# Tuning a minibinder against a DUF4238 domain

An arginine stands on a strand at one side of this binding site, with several of the binder's charged side chains gathered around it. Beyond it lie a valine, a phenylalanine, a scattering of threonines and more basic residues. The target is a DUF4238 domain-containing protein from Eubacteriales, and the binder is an 86-residue helical miniprotein. Every structure here is computed, and every binding outcome is inferred from those structures rather than measured.

Target sequence: MNILGCPLKISATKQIYFPRLYIQHFGISPDKSVTVIRENHKDYFVYRIDVGHDLHENETRVVIRNGFTTIPTKFIRSNGLEPGKDNLFLLGIENGLKVSVKKDML

Starting binder: HSERDLRRALKRLLPPKDVDAFVDMFINAKDIADFEENMRILAKKIGNEEAAKEFAKLLKKAEREGKTSKEYLFDLAVRFIIKLAQ

Folding the sequences together gives this model.
């Protein structure tokens, strides 16, 4: 069973912070700047370790720096989110970290 | 332009504690919506909201000319930020 329901506040600069134990569990150092693959979906993301594969059309290379990463403006707007106020929700999954607008993460 | 150029310019505009967040915002920007909103946030932070209007005009020009690649927009943003920092 993956860890459920960790709320991640969206900062005023459109950033979320991955708790240290989550990011370390999936092999991403919390004290470094790393490039990872973000799978883009309508109302969630999946962050995966970059293994050098060719990117699919719904994938983007993004930077996680000291546990922080930036959320796209279109995602924020299309889901009616307000930076500085609303949360996303984090779930550890087999091959990555899922970040969703929905608290109930299947 | 590079992340180093961006960071150098932002260090002249922002308190040290805020530089990383703004660098990351622009490095992770991929389209016009991101660059426009990022510049609006920066402009508000530095008390120069007129800068956001000026940059929006540059973005509209870039869009009219079909120059909307992430690389072009990033370079445009960094050049603009350097000018702000002078």
């Amino acid at each position: 069973m993956n860890i459920l329901g960790c709320p991640l506040k969206i900062s005023a600069t459109k950033q979320i912070y991955f708790p240290r134990l989550y990011i370390q569990h999936f092999g991403i150092s919390p004290d470094k700047s790393v490039t990872v693959i973000r799978e883009n979906h309508k109302d969630y993301f999946v962050y995966r370790i970059d293994v050098g594969h060719d990117l699919h059309e719904n994938e983007t290379r993004v930077v996680i720096r000291n546990g922080f990463t930036t959320i796209p403006t279109k995602f924020i707007r299309s889901n009616g989110l307000e930076p500085g106020k609303d949360n996303l929700f984090l779930l550890g999954i087999e091959n990555g970290l899922k970040v969703s607008v929905k608290k109930d993460m299947l | 332009h590079s992340e180093r150029d961006l960071r150098r310019a932002l260090k002249r505009l922002l308190p040290p504690k805020d530089v990383d967040a703004f660098v990351d915002m622009f490095i992770n920007a991929k389209d016009i919506a991101d660059f426009e909103e990022n510049m609006r946030i920066l402009a508000k932070k530095i008390g120069n909201e007129e800068a956001a209007k000026e940059f929006a005009k540059l973005l509209k020009k870039a869009e009219r000319e079909g120059k909307t690649s992430k690389e072009y927009l990033f370079d445009l943003a960094v050049r603009f930020i350097i000018k702000l920092a002078q």

The binder meets the target mainly through its second and third helices. Each variant is built on, and compared with, the best design so far, which we call the working design.

## M25F

M25, on the binder's second helix, rests against target T13. There is reason to expect that phenylalanine here weakens binding. The variant has no reliably modelled pose, so its contacts are unknown. A rigid ring may not fit where flexible methionine does.

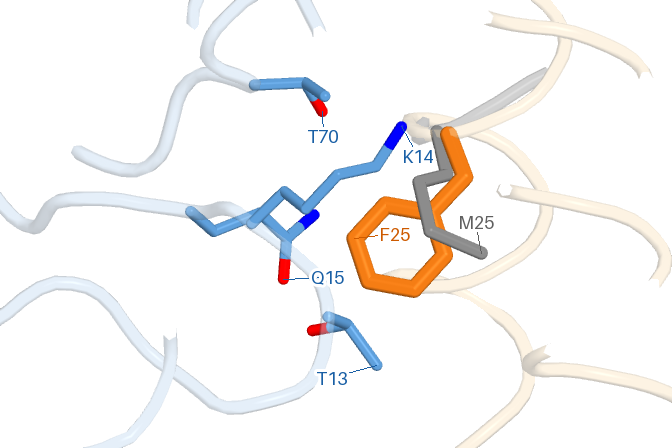
M25F overlaid on the earlier pose near target T13, K14 and Q15, with the old side chain gray, the new one orange and target residues blue. Dashes in these pictures mark polar contacts in a single prediction; a bond that most other predictions lack is treated as absent in the text.

## F22I

Binder F22 also leans on target T13. Carrying isoleucine instead, the binder is predicted to be impaired, and the model cannot place it with confidence. Perhaps a branched side chain is a poor substitute for a flat ring.

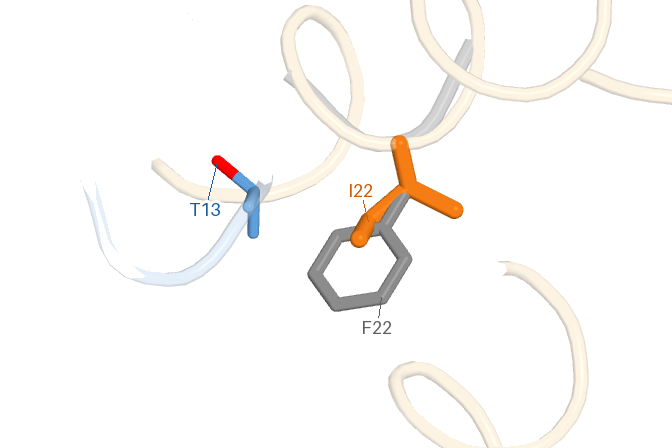
F22I overlaid on the earlier pose beside target T13.

## A21L

The backbone of binder A21 hydrogen-bonds to target Q15. The prediction for leucine is unfavorable, with no dependable pose. Where the backbone comes this close, there may be little room for a larger side chain.

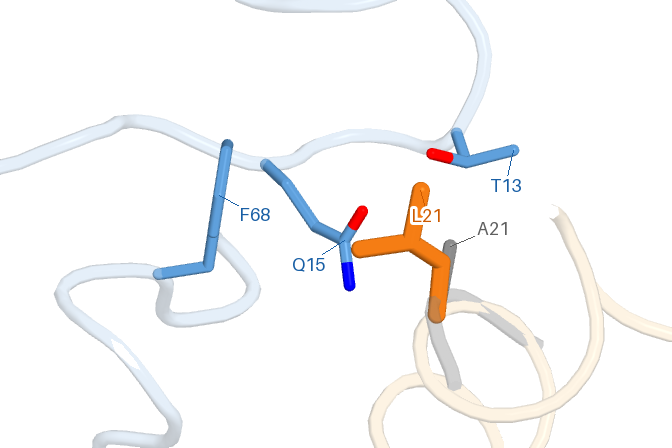
A21L overlaid on the earlier pose near target T13, Q15 and F68.

## N28I

Binder N28 hydrogen-bonds to the backbone of target V63 and sits against T70. The computed call on isoleucine is worse, and its docking is uncertain. A hydrocarbon side chain cannot make that hydrogen bond, which is a plausible cause.

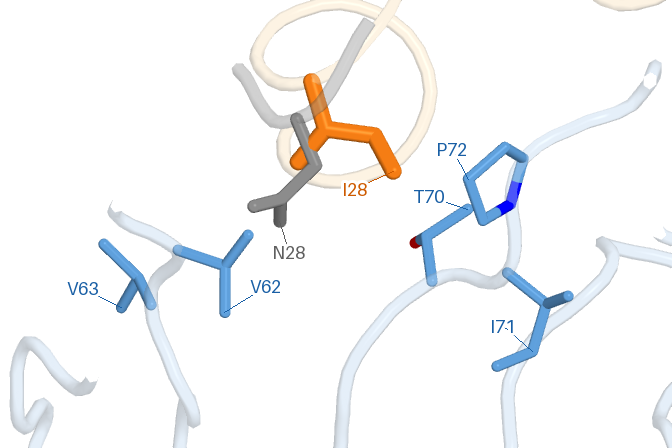
N28I with target V62, V63 and T70.

## R40L

R40, on the binder's third helix, has no consistent contact with the target. With leucine, the predicted hold loosens and no convincing pose emerges. The contacts do not explain why.

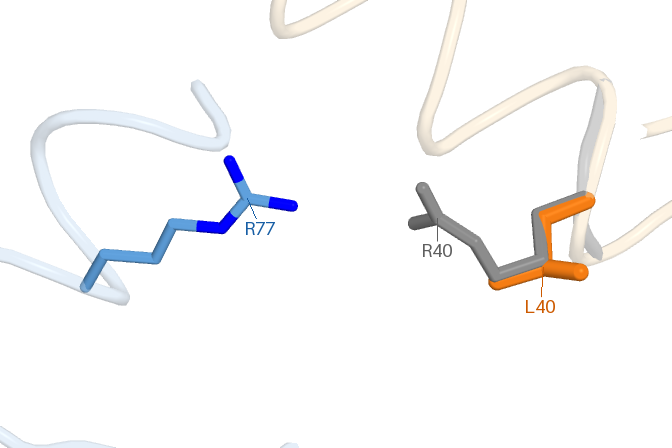
R40L overlaid on the earlier pose near target R77.

## A33E

Binder A33, early in the third helix, lies against target T73 and K74. The glutamate mutant is expected to bind far more avidly, and it becomes the working design.

E33 keeps those contacts and adds a salt bridge to target R77. Elsewhere, binder D24 shifts its packing from target R65 to F68. The gain likely comes from placing a negative charge by a basic helix, on a side chain long enough to reach the arginine.

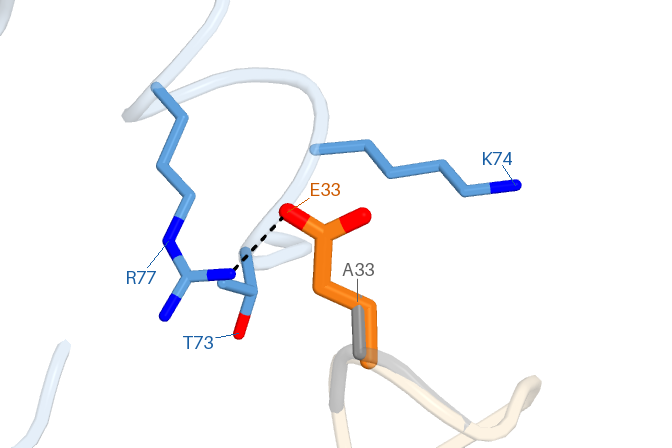
A33E with target T73, K74 and R77.

## N38P

Binder N38 hydrogen-bonds to target K14. Proline here is expected to make binding much weaker, and the pose becomes unreliable. It removes the hydrogen-bonding side chain and probably distorts the third helix too.

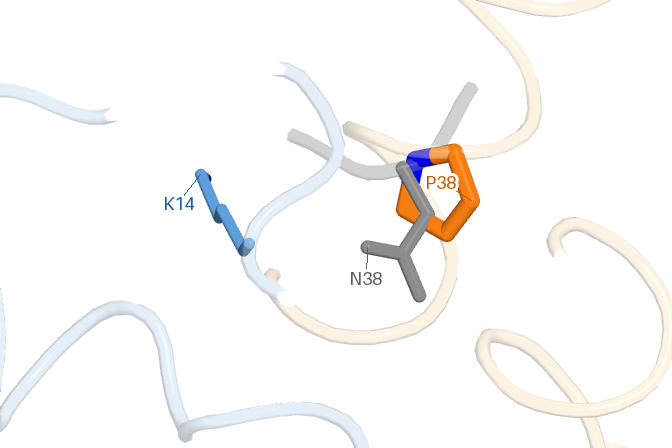
N38P beside target K14.

## R40K

In the current model, binder R40 sits near target R77, positive charge beside positive charge. Carrying lysine, the binder is predicted to bind less well. K40 has the same awkward neighbor, so the contacts offer no reason for the drop.

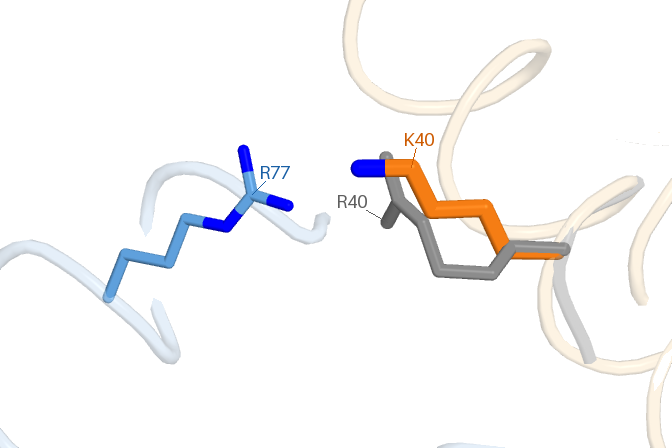
R40K beside target R77.

## D24I

Binder D24 forms a salt bridge with target R65, touches F68 and hydrogen-bonds to T70. Isoleucine is computed to be favorable, and it joins E33 in the working design.

I24 gives up the salt bridge but nestles against R65, and its backbone hydrogen-bonds to T70. Binder M25 now also reaches target K14, and E33 pairs with K74. Arginine has a long hydrocarbon stem, and covering it may be worth more than an exposed ion pair. Isoleucine also costs less than aspartate to take out of water.

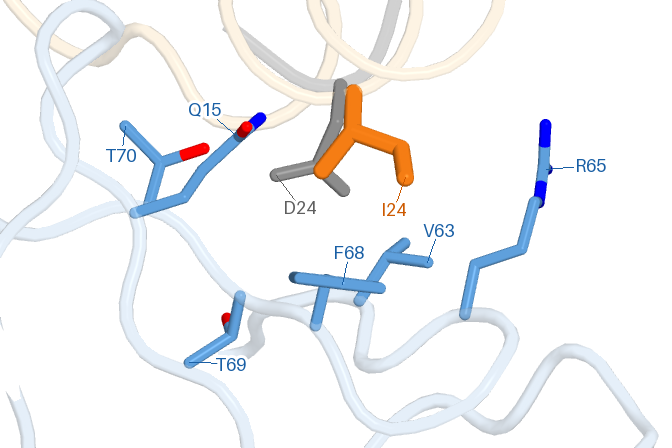
D24I among target V63, R65, F68 and T70.

## K30Q

K30, in the loop between the binder's second and third helices, touches target T60 and hydrogen-bonds to the backbone of R61. The predicted call on glutamine is far better, and the mutation is carried forward with E33 and I24.

Q30 keeps the T60 contact without the hydrogen bond, while binder A21 settles against target T13. These small changes hardly account for so large a gain. Removing a positive charge near target R38 and R61 may be what helps.

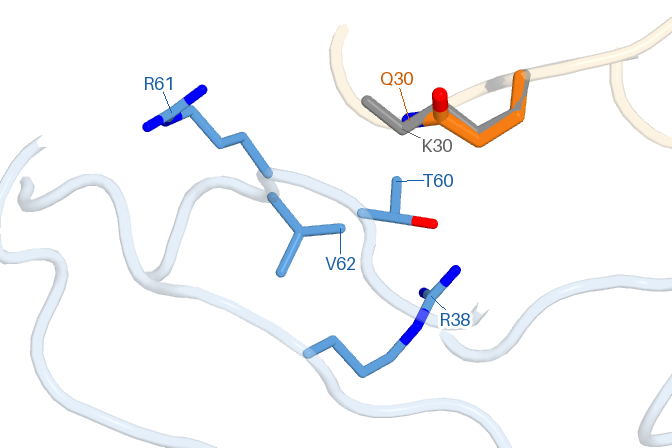
Q30 in place of K30, with target R38, T60 and R61.

## E33Y

Binder E33 lies against target T73 and K74 and pairs with R77. With tyrosine, the modelled hold loosens. Y33 still touches T73 and K74, but the salt bridge is gone, as is binder A21's contact with target T13. Bulk apparently cannot stand in for charge.

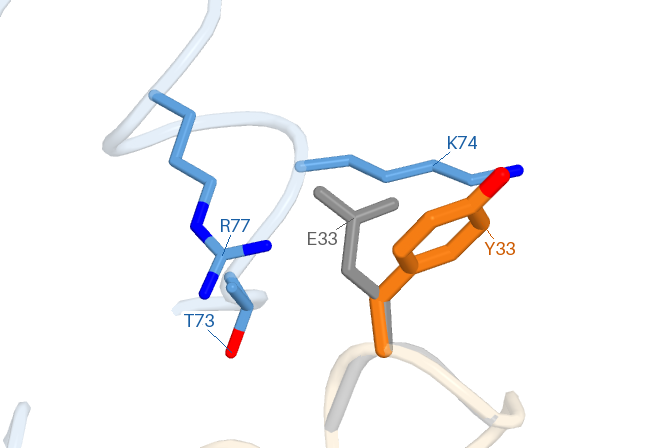
E33Y with target T73, K74 and R77.

## E33R

This mutation reverses the charge of the same glutamate, the partner of target R77. The mutant is expected to bind less avidly. R33 preserves the packing but brings a positive charge close to target K74, and binder D31 loses its salt bridge to that lysine. Together with alanine and tyrosine, this suggests that position 33 benefits from an acid.

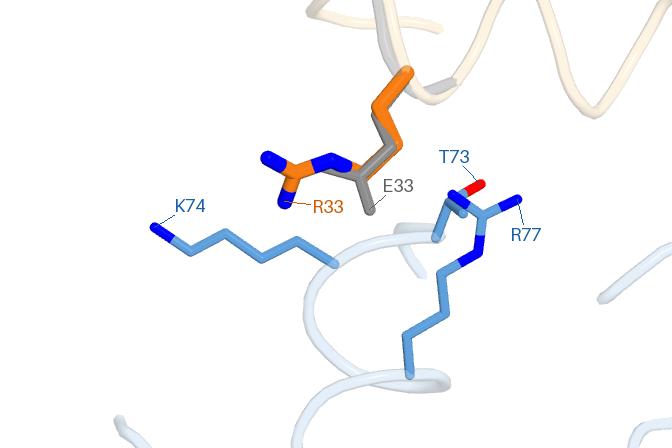
E33R with target T73, K74 and R77.

## I27V

Binder I27 makes a hydrophobic contact with target V63. There is reason to expect weaker binding from valine. V27 still touches V63, but being a carbon smaller, it probably fills the space less well.

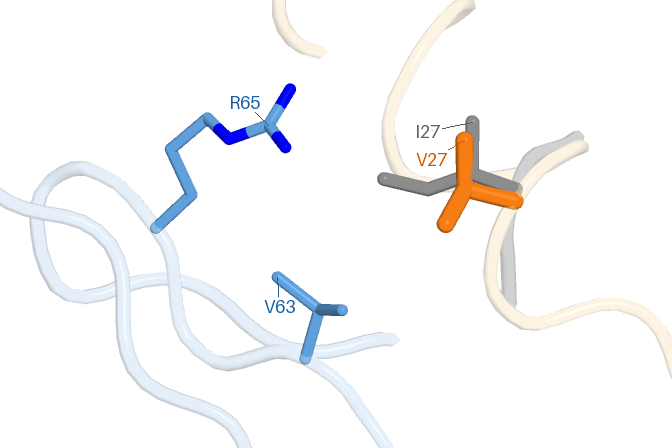
I27V with target V63 and R65.

## M25R

Binder M25 now rests against both T13 and K14 of the target. Carrying arginine, the binder is predicted to be badly impaired and has no trustworthy pose. A positive charge beside K14 is a likely liability. Since neutral phenylalanine also fares poorly, fit may matter as well.

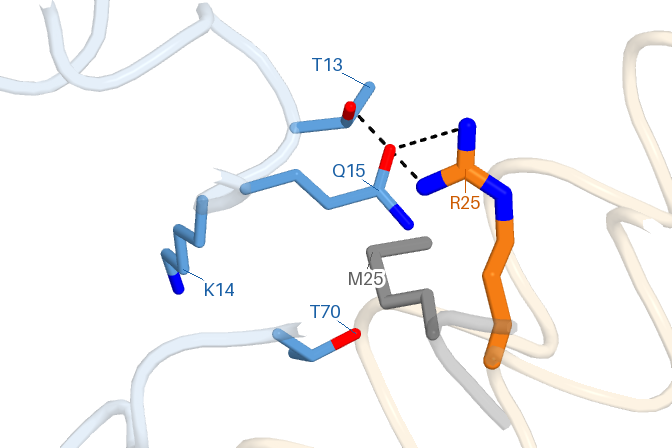
M25R near target T13, K14 and Q15.

## F22H

Binder F22 still leans on target T13. Histidine has essentially no predicted effect, and the working design keeps phenylalanine. H22 only grazes T13, while binder D34 picks up a salt bridge to target K14. A flat ring may be enough here, though the isoleucine comparison comes from an earlier design.

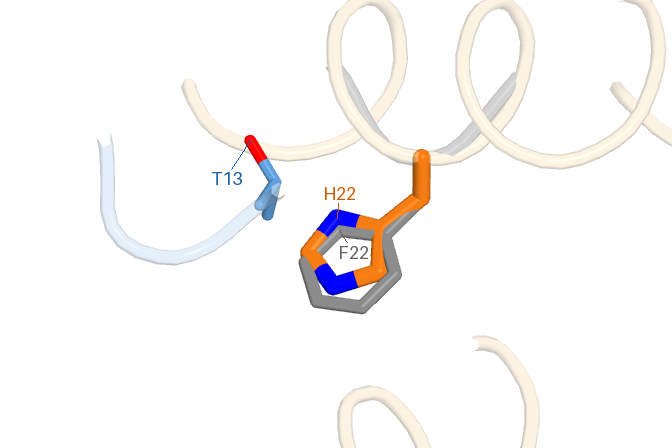
F22H beside target T13.

## R40K with I24 and Q30

In this working design, binder R40 has no persistent target contact. The computed call on lysine is about even, and arginine stays. K40 again sits near the like charge of target R77. The same mutation scores worse earlier, so its effect seems to depend on the background, for reasons the contacts leave unclear.

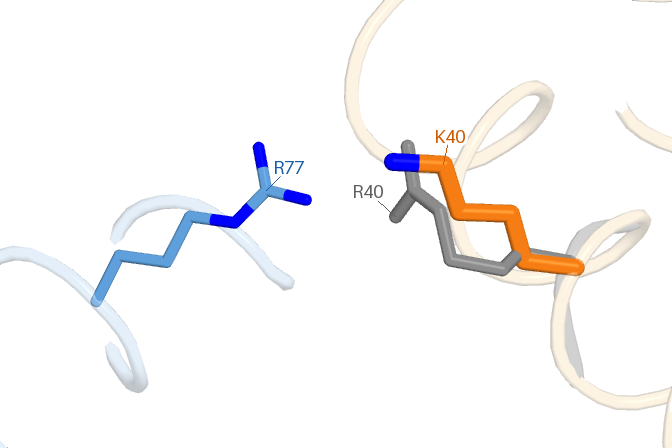
R40K near target R77.

## E37Y

Binder E37 lies against target K14 and T73 and forms a salt bridge with R77. With tyrosine, the predicted hold loosens sharply. Y37 keeps the packing but loses the salt bridge. Binder I41 also loses touch with K14, although D34 gains an ion pair with it. The lost charge is the likely cause, perhaps compounded by the ring's bulk.

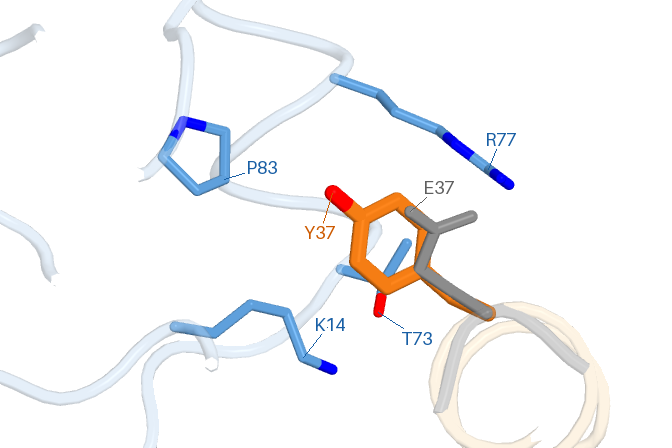
E37Y with target K14, T73 and R77.

## What this target wants

The best design combines A33E, D24I and K30Q. It is predicted to bind far better than the starting design, with a confidently modelled interface.

Final binder: HSERDLRRALKRLLPPKDVDAFVIMFINAQDIEDFEENMRILAKKIGNEEAAKEFAKLLKKAEREGKTSKEYLFDLAVRFIIKLAQ

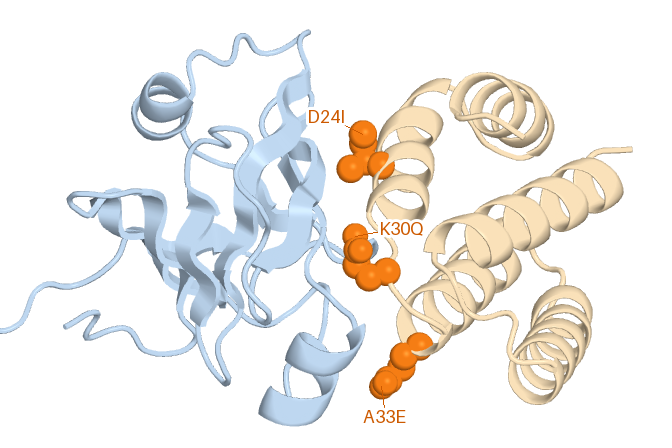
The final complex, with the target pale blue, the binder pale orange and the mutated side chains as orange spheres.

The predictions favor acids facing the target's basic helix. Binder E33 and E37 both pair with R77, while D31 pairs with K74 and D34 hydrogen-bonds to T73. In the binder's loop, neutral Q30 is preferred to lysine.

Along the second helix, the predictions favor well-fitted nonpolar side chains: I24 against target R65 and F68, I27 against V63, and M25 against T13 and K14. Position 24 shows that a target arginine does not always call for an acid. Alanine is preferred to leucine at 21, and either phenylalanine or histidine serves at 22. The asparagines at 28 and 38 appear worth keeping for their hydrogen bonds to the target's V63 backbone and K14.

The models argue against positive charge at binder positions 25, 30 and 33, aromatic rings at 25, 33 and 37, isoleucine at 22 and 28, a smaller side chain at 27, and proline at 38. Neither replacement for R40 offers a predicted gain, even though it makes no steady favorable contact.